# A nanobody against a DUF5615 protein, substitution by substitution

The surface our nanobody covers is made of two helices and some neighboring loop residues, with hydrophobic side chains set among charged ones. It belongs to a DUF5615 domain-containing protein from Sphingomonadaceae. Every structure we look at, and every gain, loss or tie, is an estimate from computation rather than a measurement.

Here is the target: MKFLLDVHVSTVISRALVSGGHDVLRAAIDYPTSADSWLLALAVEESRTIITQDSDFADLIFAFSAAPPPALIYLRCDPMDQHEMVMRILEILESDMLNGHIAVLTPSTTRFRPFPPTSNDNG

And here is the starting nanobody: DVQLQESGGGLVQAGGSLRLSCAASGSIDYVWEVGWWRQAPGKEREFVARITRSGTKRLADSVKGRFTISIDSAENTLALQMNRLKPEDTAVYYCFAFNFLTYWGQGTQVTVSS

The predicted pose of the binder on its target:
């Protein structure tokens, strides 16, 4: 899979994904000052699943009707505890529920919410 | 502190099969994922397959349907069953384990003749 990790996502998560053969783009390295709307557009263009600790990507998609990426993984945990999320992330990558959804991960729960339907579902 | 040793490589004709094994020792209780990468002469290492501690598997598209990854927890060994081998599968195959650090075996040569 292809990923875009926002600036606050830990290096241990990126290294776990790379070890599993995924294509990982890290905003902290390549785009450290880019706005979330620009990063979202890049993820959509390159078909990258976004991993983030920031609600702003979800706000762009659900409140401002931005085009969604393949999936959005929203980590709701203390930044110091991100290493505890590694197994949770690796497991949901193989889930049929991920594509087309936001996955909201806490240390103990995973919830999937589908992206809003597009205006051009049948055209 | 994880030690990995591959075995089972060799020479095989195209269309044949091989089974690679990787014996793991040391501090393996905290490993999140184990698997295989390979490196052909003059190329960068490429991902082959991995399995997570909970048993979730991922294989590269180039080997899907031909290769199978498994763990024998009783013997603490990782296996890669390689079927319908092609000359393009010729490479050194490296076992890996990941837990904050990536641990590598020394590699085993697989050569597929046409």
């Amino acid at each position: 899979m292809k990923f875009l990790l926002d600036v606050h996502v830990s290096t241990v998560i990126s290294r776990a994904l790379v070890s599993g053969g995924h294509d990982v783009l890290r905003a902290a390295i390549d785009y450290p000052t880019s706005a979330d709307s620009w990063l979202l557009a890049l993820a959509v263009e390159e078909s990258r699943t976004i991993i983030t600790q920031d609600s702003d990507f979800a706000d762009l998609i659900f409140a401002f009707s931005a085009a969604p990426p393949p999936a959005l993984i929203y980590l709701r945990c203390d930044p110091m505890d991100q290493h505890e999320m590694v197994m949770r992330i690796l497991e949901i990558l193989e889930s049929d529920m991920l594509n087309g959804h936001i996955a909201v991960l806490t240390p103990s729960t995973t919830r999937f919410r589908p992206f809003p339907p597009t205006s051009n579902d049948n055209g | 502190d994880v030690q990995l040793q591959e075995s089972g490589g060799g020479l095989v004709q195209a269309g044949g099969s091989l089974r690679l094994s990787c014996a793991a020792s040391g501090s393996i209780d905290y490993v999140w994922e184990v698997g295989w990468w390979r490196q052909a002469p003059g190329k960068e290492r490429e991902f082959v397959a991995r399995i997570t501690r909970s048993g979730t598997k991922r294989l590269a598209d180039s080997v899907k349907g031909r290769f199978t990854i498994s763990i024998d927890s009783a013997e603490n060994t990782l296996a890669l069953q390689m079927n319908r081998l092609k000359p393009e599968d010729t490479a050194v195959y490296y076992c890996f384990a990941f837990n904050f650090l990536t641990y590598w075996g020394q590699g085993t040569q697989v050569t597929v003749s046409s």

We number straight along each chain, without an antibody numbering scheme. One target helix carries V12, R15, A16, S19 and G20, and leads into the loop with G21 and H22. The other carries H83, V86, M87, L90, E91 and E94. All substitutions are in the nanobody, and each design is compared with the best so far, which we call the template.

## V31F/T52L

With V31F in CDR1 and T52L in CDR2, the nanobody is predicted to bind far better. Neither valine nor phenylalanine at 31 makes lasting contact with the target. At 52, threonine rests on target L90, while leucine reaches E91 too, and binder T102 gains a hydrogen bond to target S19. A larger hydrophobic group beside L90 is a plausible explanation, though we cannot separate the substitutions. Both enter the template.

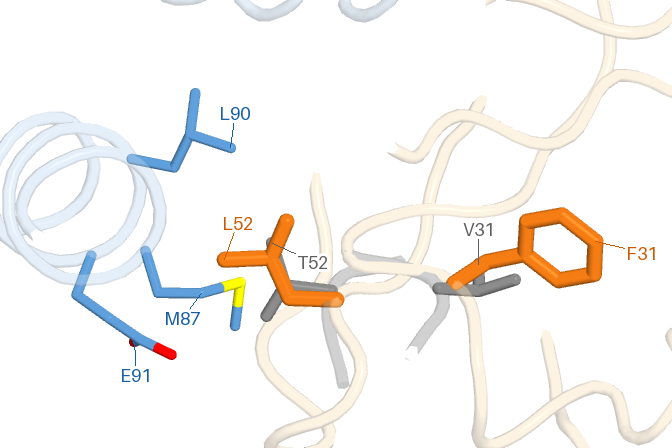
T52L and V31F with target M87, L90 and E91; in the close-ups, old side chains are gray, new ones orange and target residues blue. These views use one predicted model apiece and draw its polar contacts as dashes; the description keeps to bonds found in a majority of the models.

## R58E/F96I

For R58E in CDR2 and F96I in CDR3, predicted affinity is much lower. In the template, R58 hydrogen-bonds to the target's G20 backbone and touches H22, while F96 lies against target S19. The variant cannot be placed reliably, so we have no new contacts to read. Reversing a charge near target E94 may cause repulsion, but the lost ring could matter too.

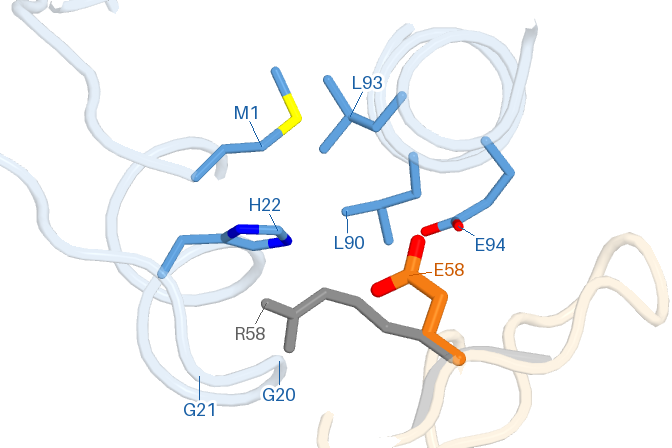
R58E, laid onto the earlier design's pose, with target M1, G20, H22 and E94.

## L52I/F98Y

The pair L52I/F98Y leaves predicted affinity about where it is. Isoleucine keeps target L90 and E91 and adds M87. In CDR3, tyrosine retains phenylalanine's contacts with target R15 and A16, trading S19 for a hydrogen bond to the V12 backbone. Binder T102 loses its bond to S19. These close chemical relatives seem acceptable together, and we keep the template.

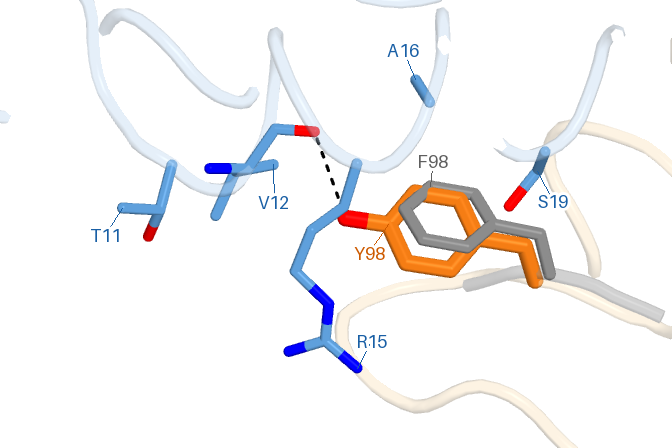
F98Y with target V12, R15, A16 and S19.

## E33Y/R58Y

Tyrosines at both positions, E33Y/R58Y, are predicted to be very harmful. E33 in CDR1 only grazes target A16, S19, G20 and L90; tyrosine presses against them and hydrogen-bonds to the A16 and G20 backbone. Y58 keeps target H22 and moves its backbone bond from G20 to M1. These richer contacts do not explain the loss, though crowding or the missing positive charge might.

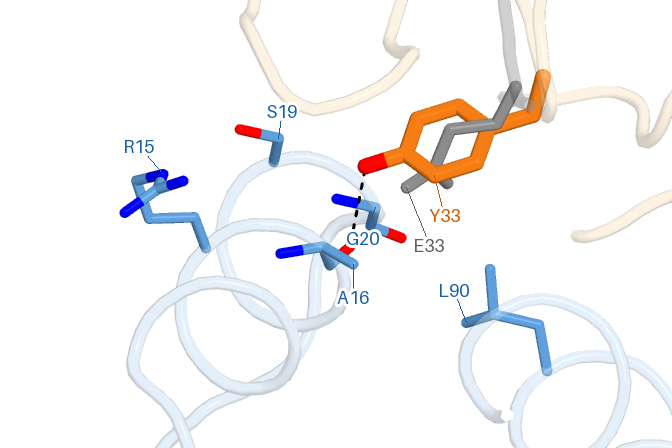
E33Y with target A16, S19, G20 and L90.

## S54D

S54D, alone in CDR2, is predicted to bind far more weakly. The serine hydrogen-bonds to target E91, and with aspartate no dependable complex emerges. We have probably replaced a hydrogen-bond donor with a negative charge that repels the glutamate.

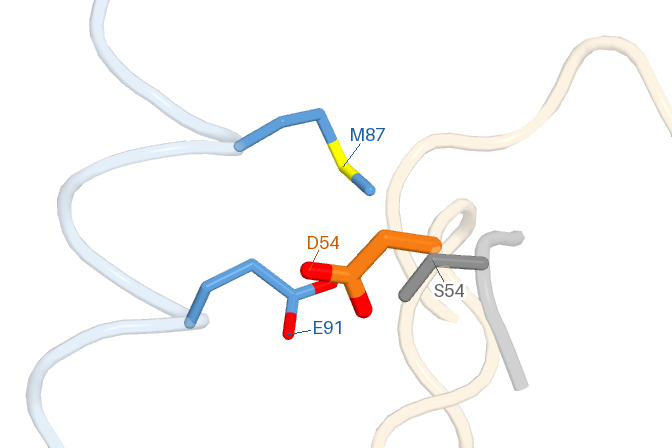
S54D, laid onto the earlier design's pose, near target M87 and E91.

## S54T

At the same position, S54T is predicted to be harmless. Threonine keeps the hydrogen bond to target E91 and also leans against that residue. The shared hydroxyl seems to be what counts, and serine stays in the template.

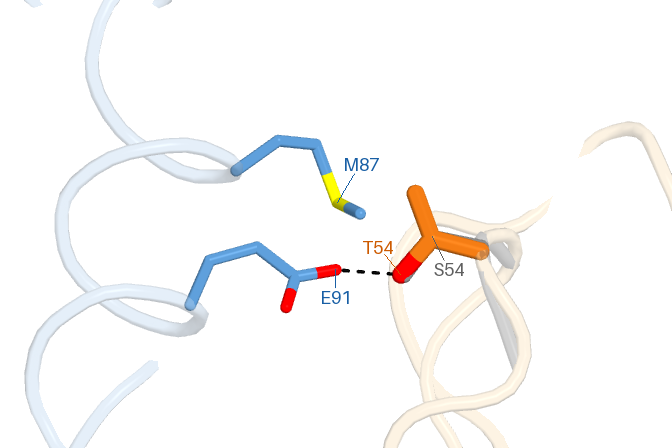
S54T near target M87 and E91.

## N99R

The predicted effect of N99R, in CDR3, is positive. Neither asparagine nor arginine holds a contact with the target, so the interface offers no direct explanation. Loop shape or overall charge could be involved, but that is conjecture. R99 joins the template.

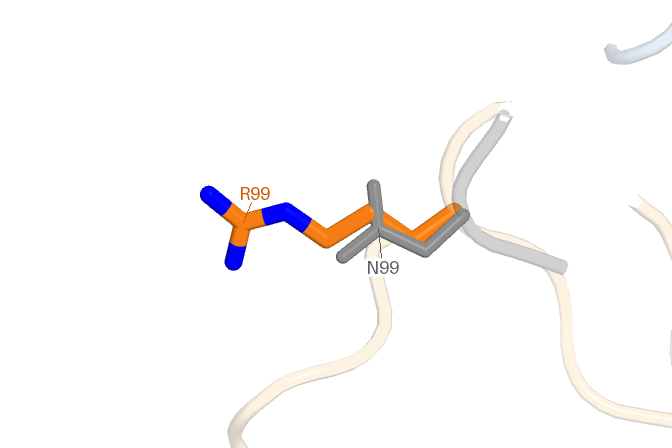
N99R, with no target residue close enough to be drawn.

## W32I/S54T

With W32I/S54T, the design is predicted to bind about as well as the template. The CDR1 tryptophan covers target V12, V86 and M87; isoleucine keeps V86 and M87. T54 preserves the bond to target E91 and also meets M87. A smaller hydrophobic residue appears sufficient at 32, but we carry neither substitution forward.

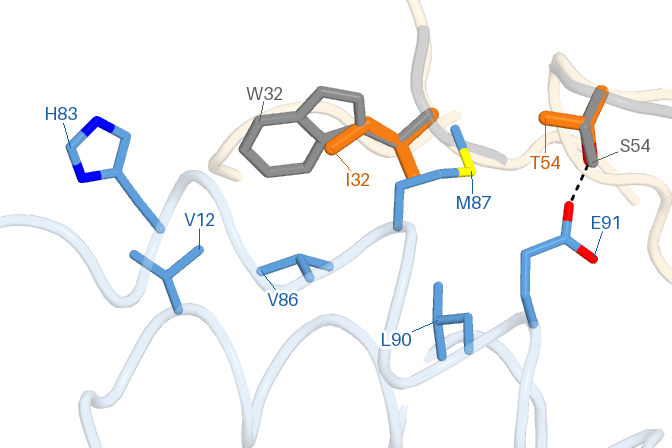
W32I and S54T with target V12, V86, M87 and E91.

## F98Q

F98Q is predicted to bind much worse. The phenylalanine lies across target R15, A16 and S19, and the glutamine variant finds no trustworthy placement. A flexible, polar side chain is probably a poor replacement for a flat ring on this stretch of helix.

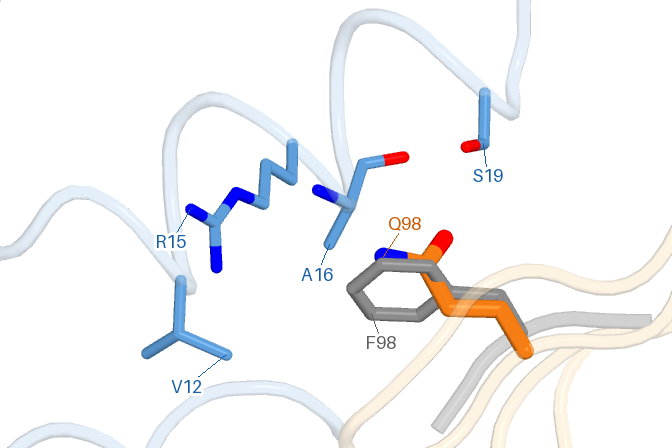
F98Q, laid onto the earlier design's pose, with target V12, R15, A16 and S19.

## F100D

Further along CDR3, F100D has essentially no predicted effect. Phenylalanine touches target V12 and H83. Aspartate gives up V12 but hydrogen-bonds to H83, and its backbone bonds to target R15. Polar contacts may be making up for the lost ring. The template stands.

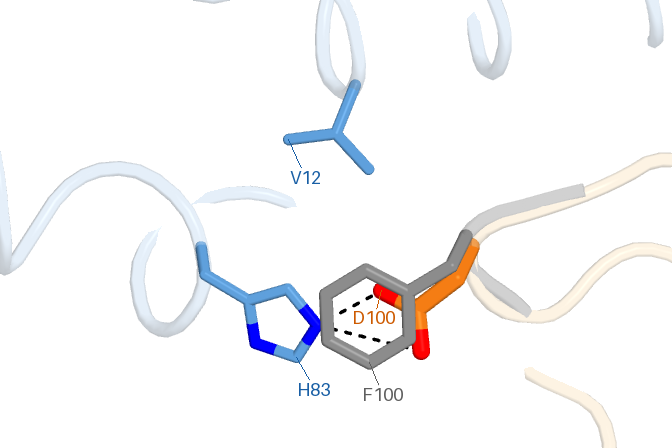
F100D near target V12 and H83.

## E33M/K57T/F100E

The triple substitution E33M/K57T/F100E is predicted to bind more tightly. Methionine settles against target A16, S19, G20 and L90, which glutamate only skims. Position 57, in CDR2, hardly reaches target E94 before or after. E100 leaves target V12 and H83 and makes a backbone hydrogen bond with R15.

Elsewhere, binder R58 exchanges its bond to target G20 for a salt bridge with E94, and binder L101 meets target R15. A flexible, uncharged side chain should suit the space between the helices, but we cannot credit M33 alone. All three enter the template.

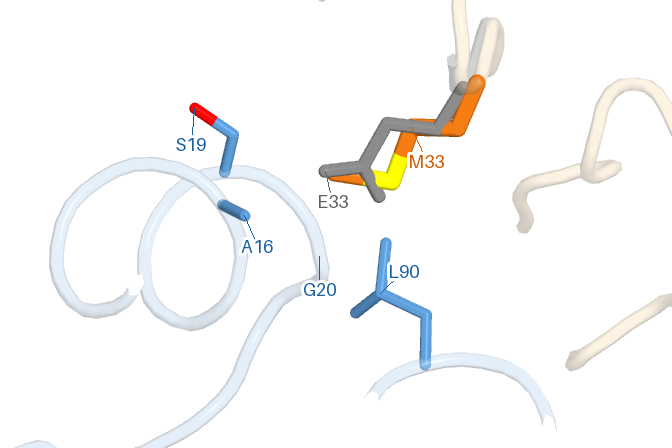
E33M with target A16, S19, G20 and L90.

## L52Y/T57L/L101H

Predicted affinity is far lower for L52Y/T57L/L101H. Tyrosine keeps leucine's partners, adding target M87 and a hydrogen bond to the L90 backbone. L57 loses threonine's faint contact with target E94, and H101 in CDR3 only brushes target R15, where leucine rests firmly. Binder M33 also loses target L90, and binder R58 no longer lies against E94. The ring at 52 may displace its neighbors, though any of these substitutions could contribute.

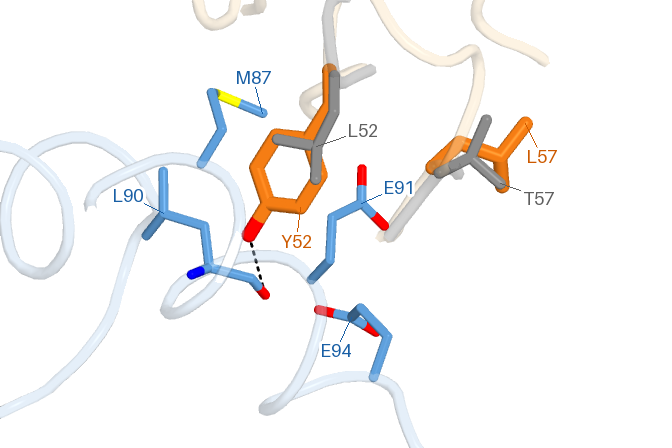
L52Y and T57L with target M87, L90, E91 and E94.

## S54T/F98I

The combination S54T/F98I is predicted to bind worse. T54 keeps the bond to target E91, and I98 touches target R15 and A16 as phenylalanine does. However, binder M33 slips off target L90, and binder L101 off R15. Since S54T looks neutral on an earlier template, suspicion falls on losing the ring at 98.

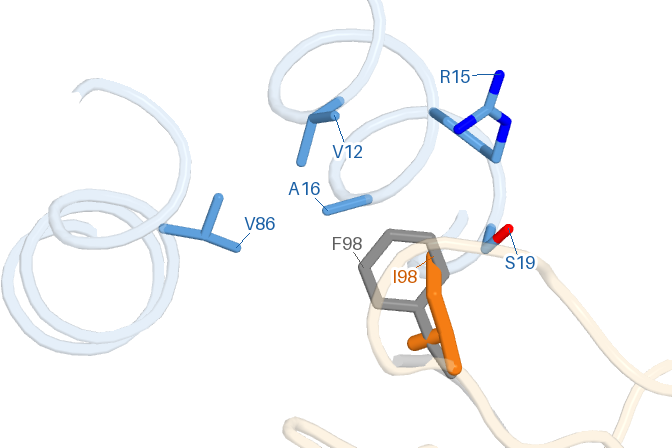
F98I with target V12, R15, A16 and S19.

## L52H

On its own, L52H is predicted to bind much more weakly. Histidine still touches target L90 and turns leucine's nonpolar contact with E91 into a hydrogen bond. That bond apparently cannot pay for putting a polar ring against L90.

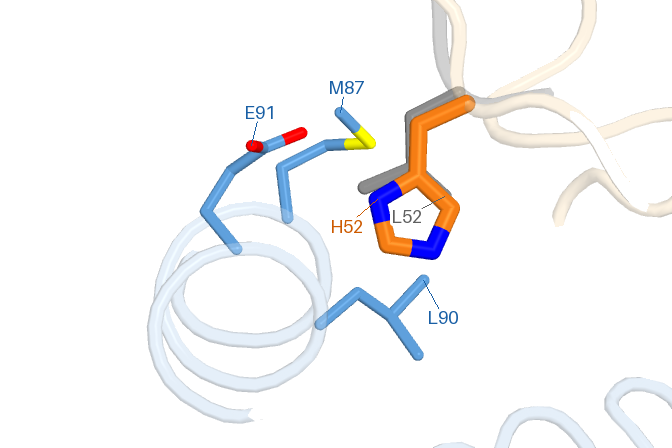
L52H with target M87, L90 and E91.

## S54P

For S54P, the predicted effect is negative. Serine's hydrogen bond to target E91 disappears, and proline scarcely reaches that residue. This fits a need for the hydroxyl, although proline may also strain the loop.

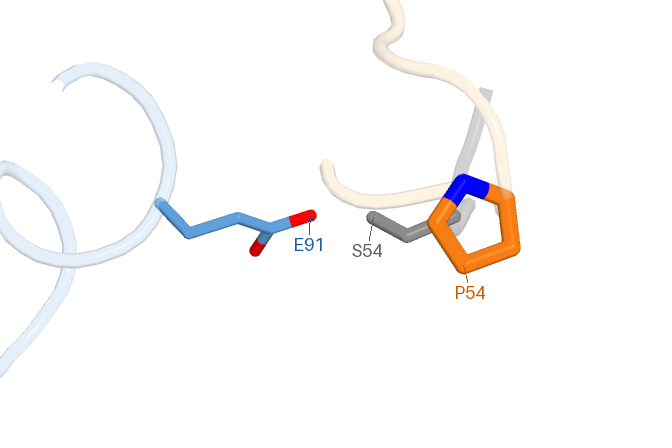
S54P near target E91.

## W32I

Taken alone, W32I is predicted to be harmless. Both tryptophan and isoleucine sit against target V86 and M87, and binder R53 now touches M87 as well. Again, hydrophobic contact seems enough without the large ring. With no predicted gain, W32 stays.

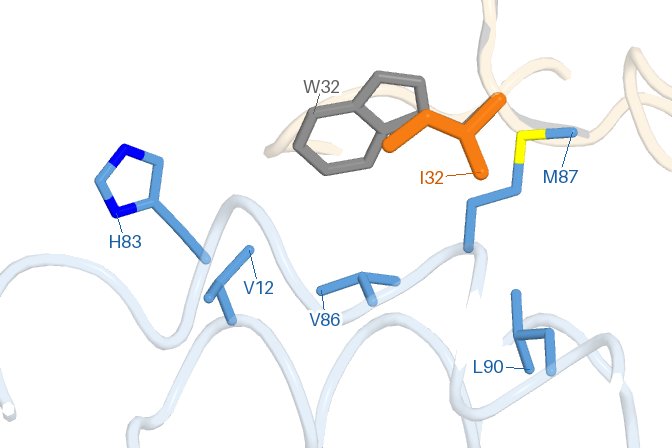
W32I with target V12, H83, V86, M87 and L90.

## R58V/F96L

R58V/F96L is predicted to be strongly harmful. Arginine stretches along target M1, H22 and E94 and forms the salt bridge; valine merely touches E94. L96 keeps phenylalanine's contact with target S19, while binder M33 and L101 lose contacts. Losing arginine's reach and charge is a likely cause, but position 58 never changes alone.

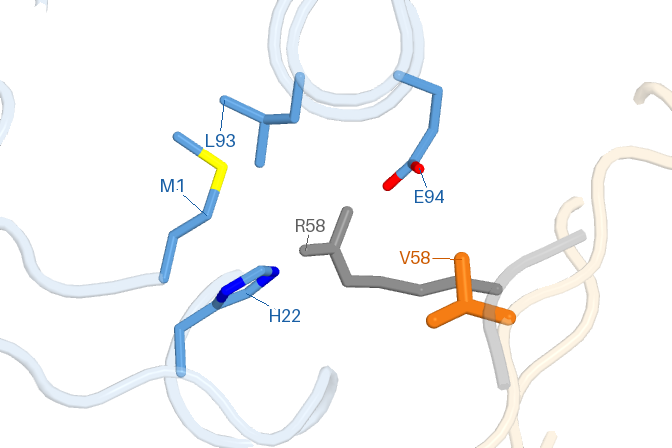
R58V with target M1, H22, L93 and E94.

## L52D

With L52D, predicted affinity is much lower. Leucine lies against target L90 and E91, whereas the aspartate variant has no credible binding arrangement. A carboxylate here would likely cover L90 poorly and repel E91.

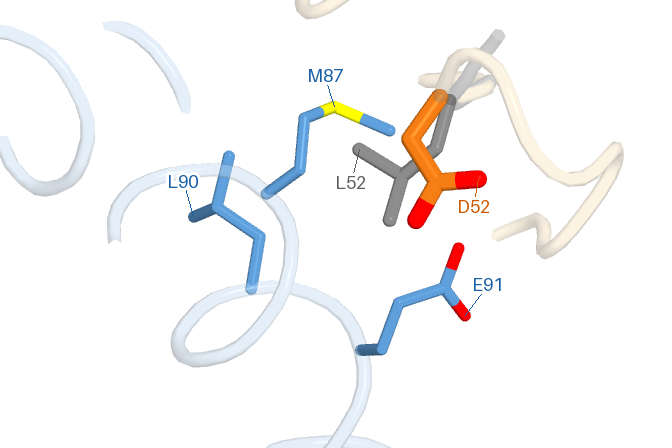
L52D, laid onto the earlier design's pose, with target M87, L90 and E91.

## L52F/F98L

Swapping the two side chains, L52F/F98L, gives a design predicted to bind far worse. F52 adds target M87 to L90 and E91, and L98 keeps target R15 and A16. Yet binder M33 loses target L90, binder T56 its hydrogen bond to E91, and binder R58 its contact with H22. Each shape may be suited to its own site, though we cannot divide the loss between them.

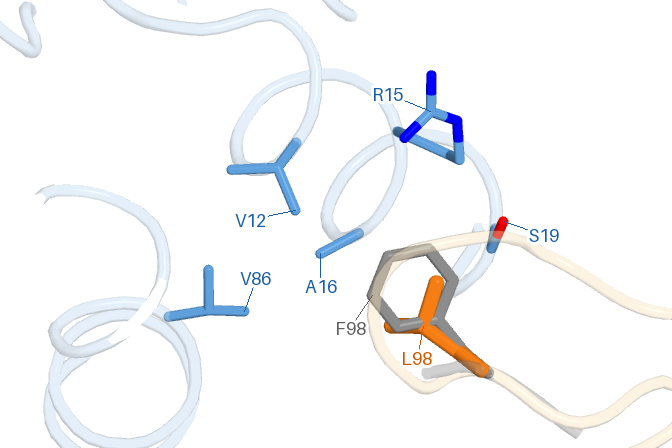
F98L with target V12, R15, A16 and S19.

## What this target wants from a binder

The best design carries V31F/E33M/T52L/K57T/N99R/F100E. It is predicted to bind far better than the starting nanobody, with a confidently modelled interface.

Its sequence is: DVQLQESGGGLVQAGGSLRLSCAASGSIDYFWMVGWWRQAPGKEREFVARILRSGTTRLADSVKGRFTISIDSAENTLALQMNRLKPEDTAVYYCFAFRELTYWGQGTQVTVSS

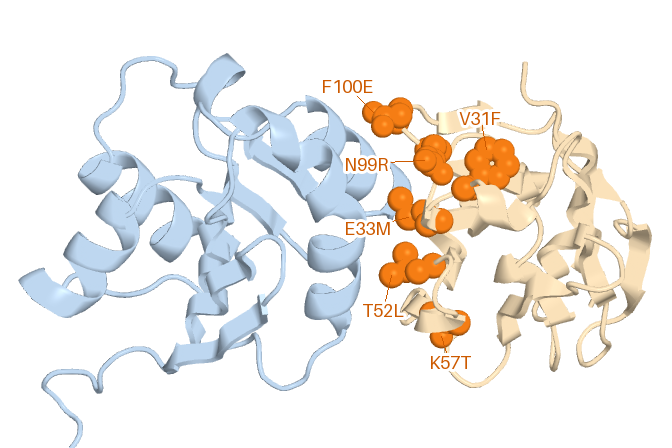
The whole final complex, with the target pale blue, the binder pale orange and side chains that differ from the start as orange spheres.

Against target L90 and E91, the predictions favor a medium-sized aliphatic residue at binder position 52, leucine or perhaps isoleucine. They favor a small hydroxyl side chain at 54 to bond with target E91, and an aromatic ring at 98 over target R15 and A16. Methionine at 33, between the helices, and arginine at 58, reaching target E94, also look favorable, although that evidence comes only from combined substitutions.

Binder W37, F47 and F96 cover the target from S19 to G21, but none is tested alone. There is more freedom at 32, where tryptophan or isoleucine can cover target V86 and M87, and at 100, which accepts an acidic residue. Arginine at 99 is favored for reasons the contacts do not reveal.

The predictions argue against negative charge facing target E91, rings at binder position 52, proline at 54, and giving up the ring at 98 or the arginine at 58. They also caution against judging a design by its new hydrogen bonds, since several designs gain one and are still predicted to bind far worse.